# A minibinder against UDP-N-acetylglucosamine kinase

The starting design is a 74-residue minibinder: SISKETLKSLRKSAQEAYDKAKRKKAAGKGGAIISLVIGKLKDMIKVLDEAIKNNDKSVSPGSADQLIFYQRLV

Its target is UDP-N-acetylglucosamine kinase from Actinomycetes: MNEALLITGTVGAGKTSVAEALGDLLAERGTPHAVIDLDWLRCMWPAPPGDPFNGAITLRNLRAMAENFVVAGARRLILAGVIESRAERDAHQDALSMPLTVCRLRVDLTVVRERLRRRNPDQPWFLDRASELDRILEREKVEDVVVDTTTASLSQAAAAVSSAVGW

Structure prediction before any mutation:
Amino acid sequence: MNEALLITGTVGAGKTSVAEALGDLLAERGTPHAVIDLDWLRCMWPAPPGDPFNGAITLRNLRAMAENFVVAGARRLILAGVIESRAERDAHQDALSMPLTVCRLRVDLTVVRERLRRRNPDQPWFLDRASELDRILEREKVEDVVVDTTTASLSQAAAAVSSAVGW
Amino acid sequence: SISKETLKSLRKSAQEAYDKAKRKKAAGKGGAIISLVIGKLKDMIKVLDEAIKNNDKSVSPGSADQLIFYQRLV
């Protein structure tokens, strides 16, 4: 059975790193998988008319890429990215044409802010966006499960995500 | 909505990323993606300049998210 998992969370939550660590865990188990960073699916210039953030092309690319990976033998698709509404969640599930579980990484916002300050000093807009997106995710409840990774290593976070989603 | 100070900070960060991307391209670095990134950052700066000029706080949060991604590439 082919399944997809979206690892989501606010800016600085570690979405891409945890997705990669989960891929490593699946590789150790011999589970065929692919990892997809949704940001790479929107790399198009200029933006199509009426689609200034390349949202529609992202979904078309996701569908095509998921089909190709499944044909090539992948059984699990790990996605990293942000969705801010259940409508966006539904659009991603439709594009994938397979069961989608959404796991939200929760990291104490104080820790997120510290991470962002160290990586991006003198860029206060990062902190504002991290807070805003955290609030949106708390309100919109787009996820099936929440995994707190505030004090977890990447391998611990990947194991916790695997356990929470039944992988 | 975004404050005017946040818009100016975002615009400054976009300009720094743009300048860095331009230097990478001039040095023959950055690979195939760098020209796309330069174009996207140029468009973003234009939008931010208009928003700041008009005190328009309706700039989409998607601009911030895209800048985060582009900064990783430069």

Binder helices 1 and 3 gather around the target's Trp125, with helix 3 also reaching the target's Trp40, Phe53 and Arg129. Helix 2 and the loop before it lie along the target stretch from Trp40 to Trp45.

All structures and binding outcomes here are computer predictions, not measurements. Each candidate makes one or two swaps in the binder and is compared with the working design, the best so far.

## Around the target's tryptophans

What do p.Gln66Met and p.Phe69Arg do together in helix 3? The candidate ranks far worse and is dropped. Binder Gln66 originally rests on target Phe53, and Phe69 on target Asp39, Trp40 and Cys43. Putting a charge where a ring fits may be the problem, but the new binder cannot be placed reliably, and neither swap is tested alone.

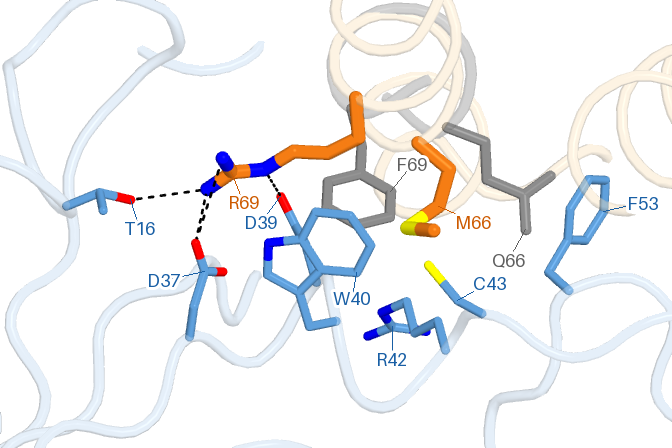
The swaps p.Gln66Met and p.Phe69Arg near target Trp40, Cys43 and Phe53, with old side chains gray, new ones orange and target residues blue. These views use one predicted model apiece and draw its polar contacts as dashes; the text goes by what most predictions agree on, which may be fewer bonds.

How does p.Leu36Ile fare in helix 2? It ranks about the same, so leucine stays. Both hydrophobic side chains touch target Cys43 and Met44, which suggests that branching matters little here. Hydrogen bonds from binder Thr6 to target Asp128 and from binder Lys40 to the target's Met44 backbone disappear without evident cost.

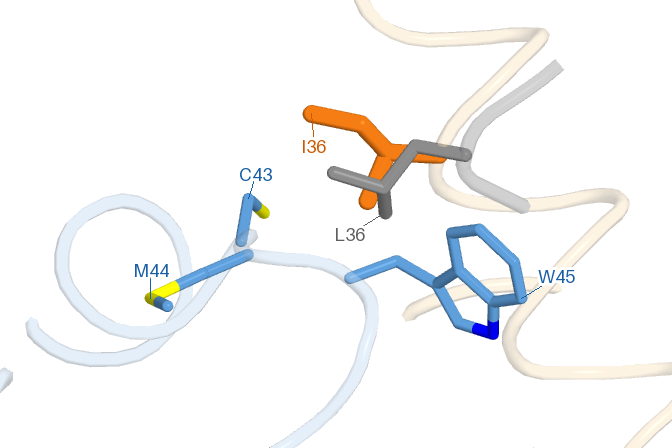
The swap p.Leu36Ile beside target Cys43, Met44 and Trp45.

What follows from p.Leu10Glu in helix 1? The ranking hardly moves, and the swap is not kept. Glutamate lies against target Trp125, as leucine does, and adds a salt bridge to target Arg129. Among other shifts, binder Asp65 loses its own bridge to that arginine, so one charge pair may simply replace another.

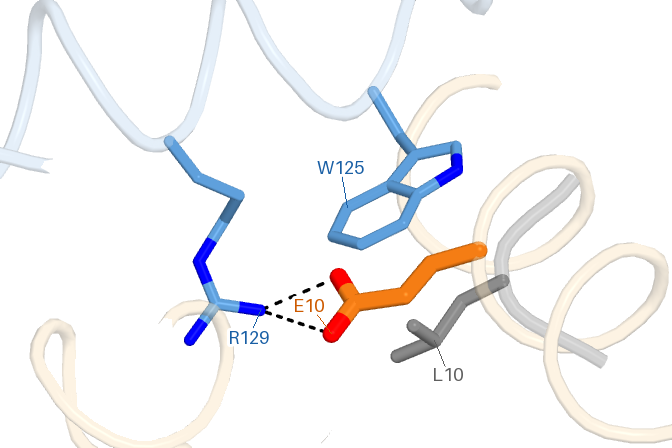
The swap p.Leu10Glu with target Trp125 and Arg129.

What about p.Ser9Val in helix 1 with p.Leu73Gln in helix 3? This pair ranks worse and is set aside. Beforehand, binder Ser9 touches target Trp125 and binder Leu73 covers target Trp40; afterwards, the arrangement is too uncertain to read. Polar glutamine may cover a tryptophan poorly, though valine, a weak helix former, could also contribute.

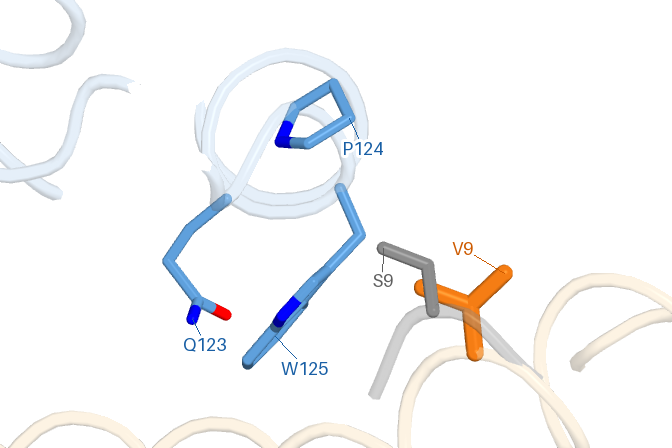
The swap p.Ser9Val near target Gln123, Pro124 and Trp125.

How does helix 3 respond to p.Leu67Lys? The result ranks far worse, so Leu67 remains. That leucine sits against target Trp125, while the lysine variant yields no dependable complex. A likely reason is the cost of burying a charge in a hydrophobic contact.

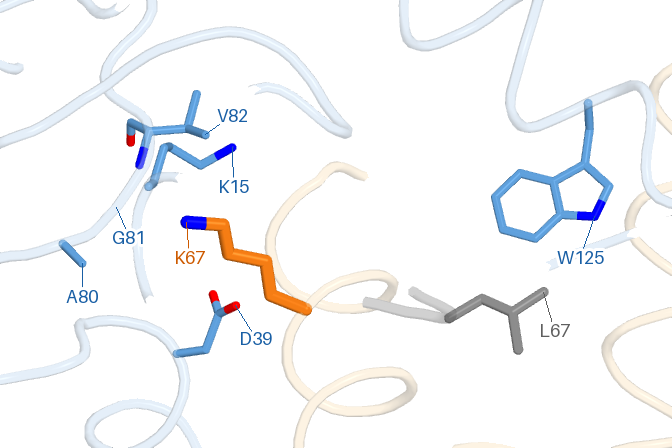
The p.Leu67Lys variant laid onto the earlier design's pose, with target Lys15, Asp39, Val82 and Trp125.

What does p.Gly39Phe do in helix 2? It ranks roughly level and is not carried forward. Glycine's backbone hydrogen bond to target Trp45 gives way to phenylalanine resting on the same residue, apparently an even trade.

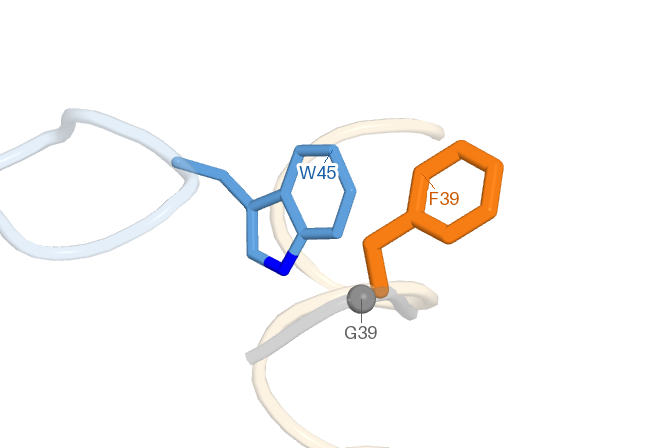
The swap p.Gly39Phe beside target Trp45.

## The rim and the polar contacts

Where do p.Ser9Asp in helix 1 and p.Ser63Tyr in helix 3 leave the binder? It ranks far better and becomes the working design. At position 9, contact moves from target Trp125 to Pro124. Binder Ser63 only grazes target Phe53, whereas tyrosine settles against it. Elsewhere, binder Pro61 meets target Arg129 and binder Gln71 meets Trp125, while hydrogen bonds from binder Ser13 to Gln123 and Gly39 to Trp45 lapse. The new aromatic pairing is a plausible source of the gain, but the swaps arrive together and neither can claim it.

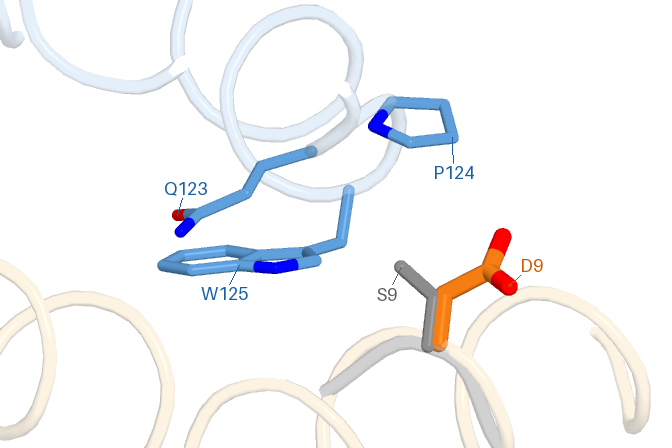
The swap p.Ser9Asp with target Gln123, Pro124 and Trp125.

What happens with p.Asp43Asn in helix 2 and p.Gln71Glu in helix 3? Together they rank far worse and are discarded. Binder Asp43 hydrogen-bonds to target Trp45, while binder Gln71 bonds to target Gln123 and touches Trp125. Both swaps preserve shape but alter charge and hydrogen-bond donors, which may upset these pairings. No trustworthy structure emerges to show how.

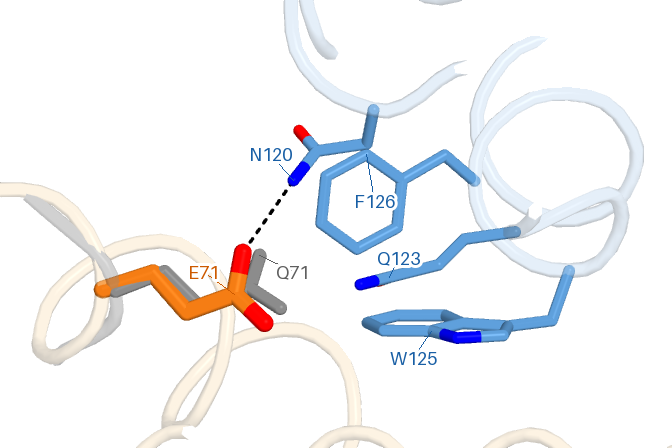
The swap p.Gln71Glu among target Asn120, Gln123, Trp125 and Phe126.

How does p.Asp65Glu in helix 3 compare? It ranks far worse, and aspartate stays. Either acid bridges to target Arg129 while sitting near the like charge of target Glu84. The longer glutamate also leans on Arg129, binder Pro61 loses that arginine, and binder Gln71 shifts from target Trp125 to Phe126. Extra length may disturb the fit, though these contacts do not fully explain so large a drop.

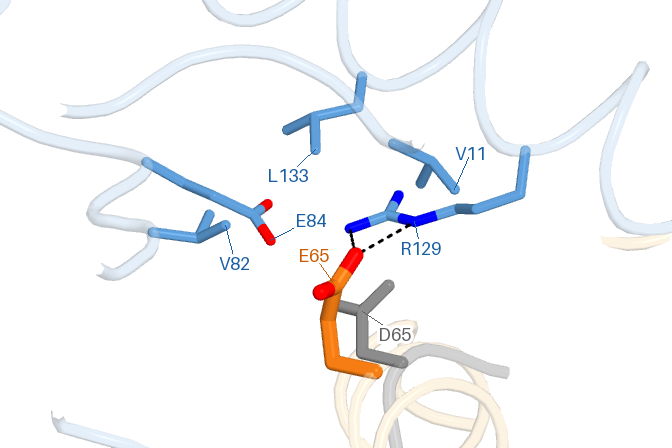
The swap p.Asp65Glu near target Val82, Glu84 and Arg129.

What comes of p.Ser60Phe, also in helix 3? This candidate ranks better and takes over as the working design. Serine touches target Phe53, but phenylalanine lies against target Trp125 and Arg129, whose flat groups probably suit its ring. Binder Thr6 now rests on target Asp128 and binder Ser13 regains its bond to Gln123, while the Pro61 contact with Arg129 and the Gln71 contact with Trp125 go.

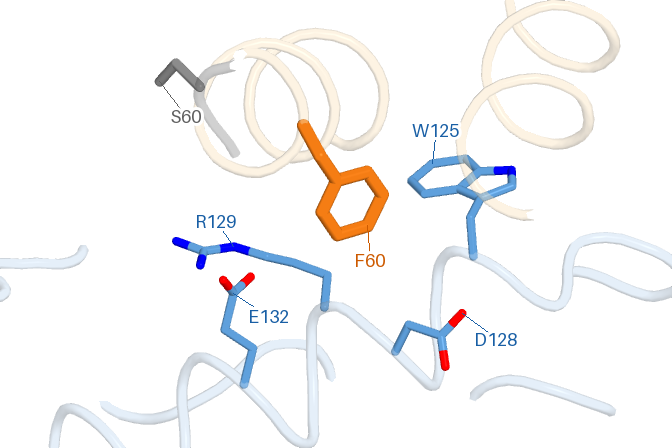
The swap p.Ser60Phe, with the old binder laid onto the new pose, near target Trp125, Asp128 and Arg129.

## Along the target's Trp40 to Trp45

What is the effect of p.Leu36Glu in helix 2? The ranking is essentially unchanged, and leucine is retained. Glutamate leaves target Cys43 and Met44 for Trp45, and binder Gly39 recovers its backbone bond to Trp45. With both isoleucine and glutamate tolerated, this position seems permissive.

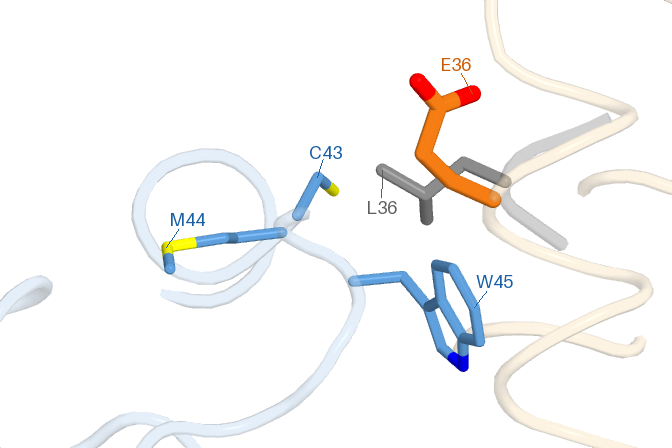
The swap p.Leu36Glu with target Cys43, Met44 and Trp45.

And p.Ile33Leu, in the binder's loop? It ranks better and joins the working design. Isoleucine touches target Trp40 and Cys43, and leucine only Trp40. However, binder Gly39 bonds to target Trp45 again and binder Phe60 reaches target Asp128. Leucine may let the binder seat more comfortably, but the previous candidate gains those same contacts without benefit, so they are an incomplete explanation.

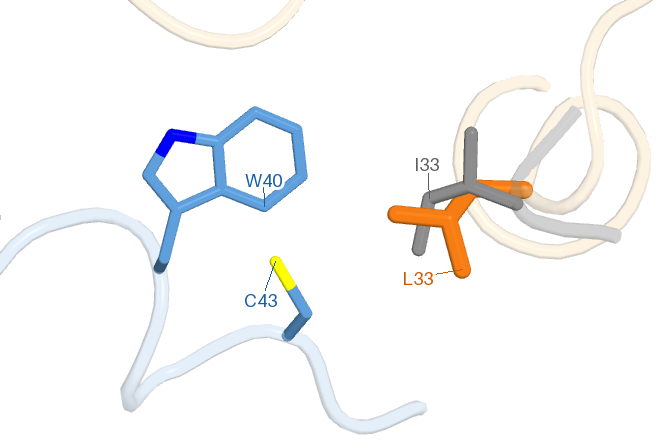
The swap p.Ile33Leu beside target Trp40 and Cys43.

What if p.Asp9Ser and p.Leu33Ile restore the starting residues at both sites? The combination ranks worse, so Asp9 and Leu33 stay. Serine adds target Trp125 to its Pro124 contact, isoleucine regains target Cys43, and binder Phe60 trades target Asp128 for Glu132. Undoing the leucine could account for the decline, leaving the value of Asp9 unsettled.

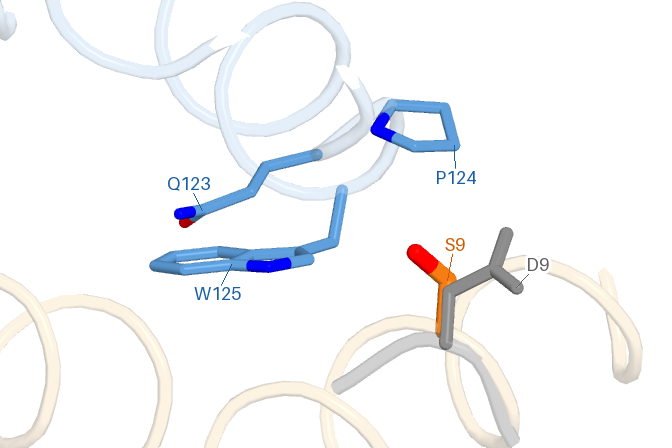
The swap p.Asp9Ser near target Gln123, Pro124 and Trp125.

## The face of binder helix 3

How do p.Ala64Met and p.Asp65Tyr fare? They rank far worse and are left behind. Methionine keeps alanine's contacts with target Trp125 and Arg129. Tyrosine escapes the repulsion from target Glu84, hydrogen-bonds to target Asp39 and touches Val82, but gives up the Arg129 salt bridge. Binder Thr6 and Phe60 also lose target Asp128. The missing bridge, the added bulk or both may be responsible.

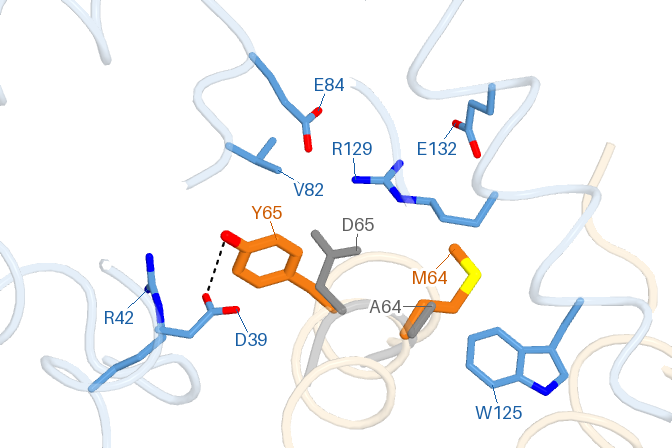
The swaps p.Ala64Met and p.Asp65Tyr among target Asp39, Val82, Glu84, Trp125 and Arg129.

What does p.Gln71Met change? The candidate ranks worse, and glutamine is kept. Methionine lies against target Trp125 and Phe126 but does not reproduce glutamine's hydrogen bond to target Gln123. Binder Ser13 loses its bond to Gln123 too, and binder Asp9 leaves target Pro124. This suggests that polar pairing is worth more here than added hydrophobic contact.

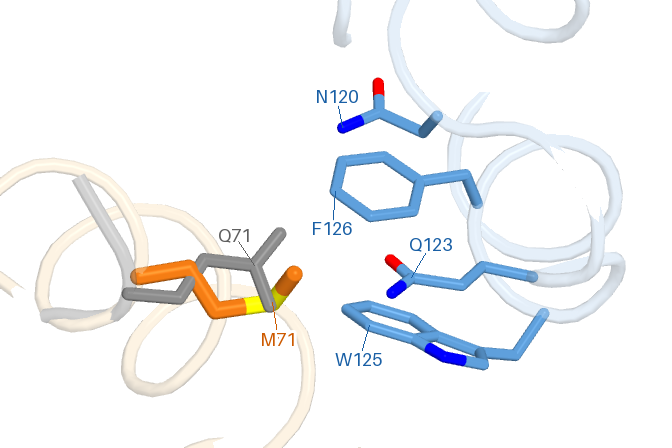
The swap p.Gln71Met with target Gln123, Trp125 and Phe126.

## The whole interface

The best design overall carries p.Ser9Asp, p.Ile33Leu, p.Ser60Phe and p.Ser63Tyr. It ranks far better than the start, and its interface is predicted with confidence.

Its sequence is: SISKETLKDLRKSAQEAYDKAKRKKAAGKGGALISLVIGKLKDMIKVLDEAIKNNDKSVFPGYADQLIFYQRLV

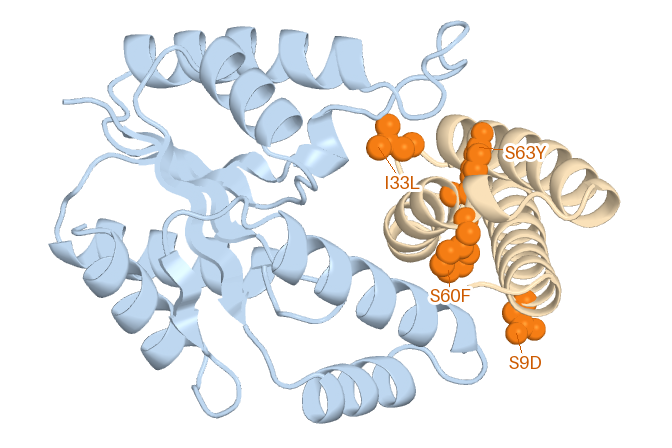
The final complex, with the target pale blue, the binder pale orange and side chains that differ from the start as orange spheres.

The predictions favor a binder that covers the target's aromatic residues. Binder Phe60, Ala64, Leu67 and Ile68 surround target Trp125, while binder Leu33, Phe69 and Leu73 meet target Trp40. Phenylalanine at 60 and leucine at 33 each help alone; Tyr63, on target Phe53, is supported as a pair with Asp9. Among polar contacts, the predictions favor a short acid at 65 facing target Arg129 and glutamine at 71 facing target Gln123.

Binder positions 10, 36 and 39 tolerate the swaps tried. The predictions argue against lysine at 67, larger side chains at 65 and methionine at 71. Less directly, because the evidence comes from paired swaps, they also discourage replacing Asp43 or putting charged or polar residues at 69 and 73.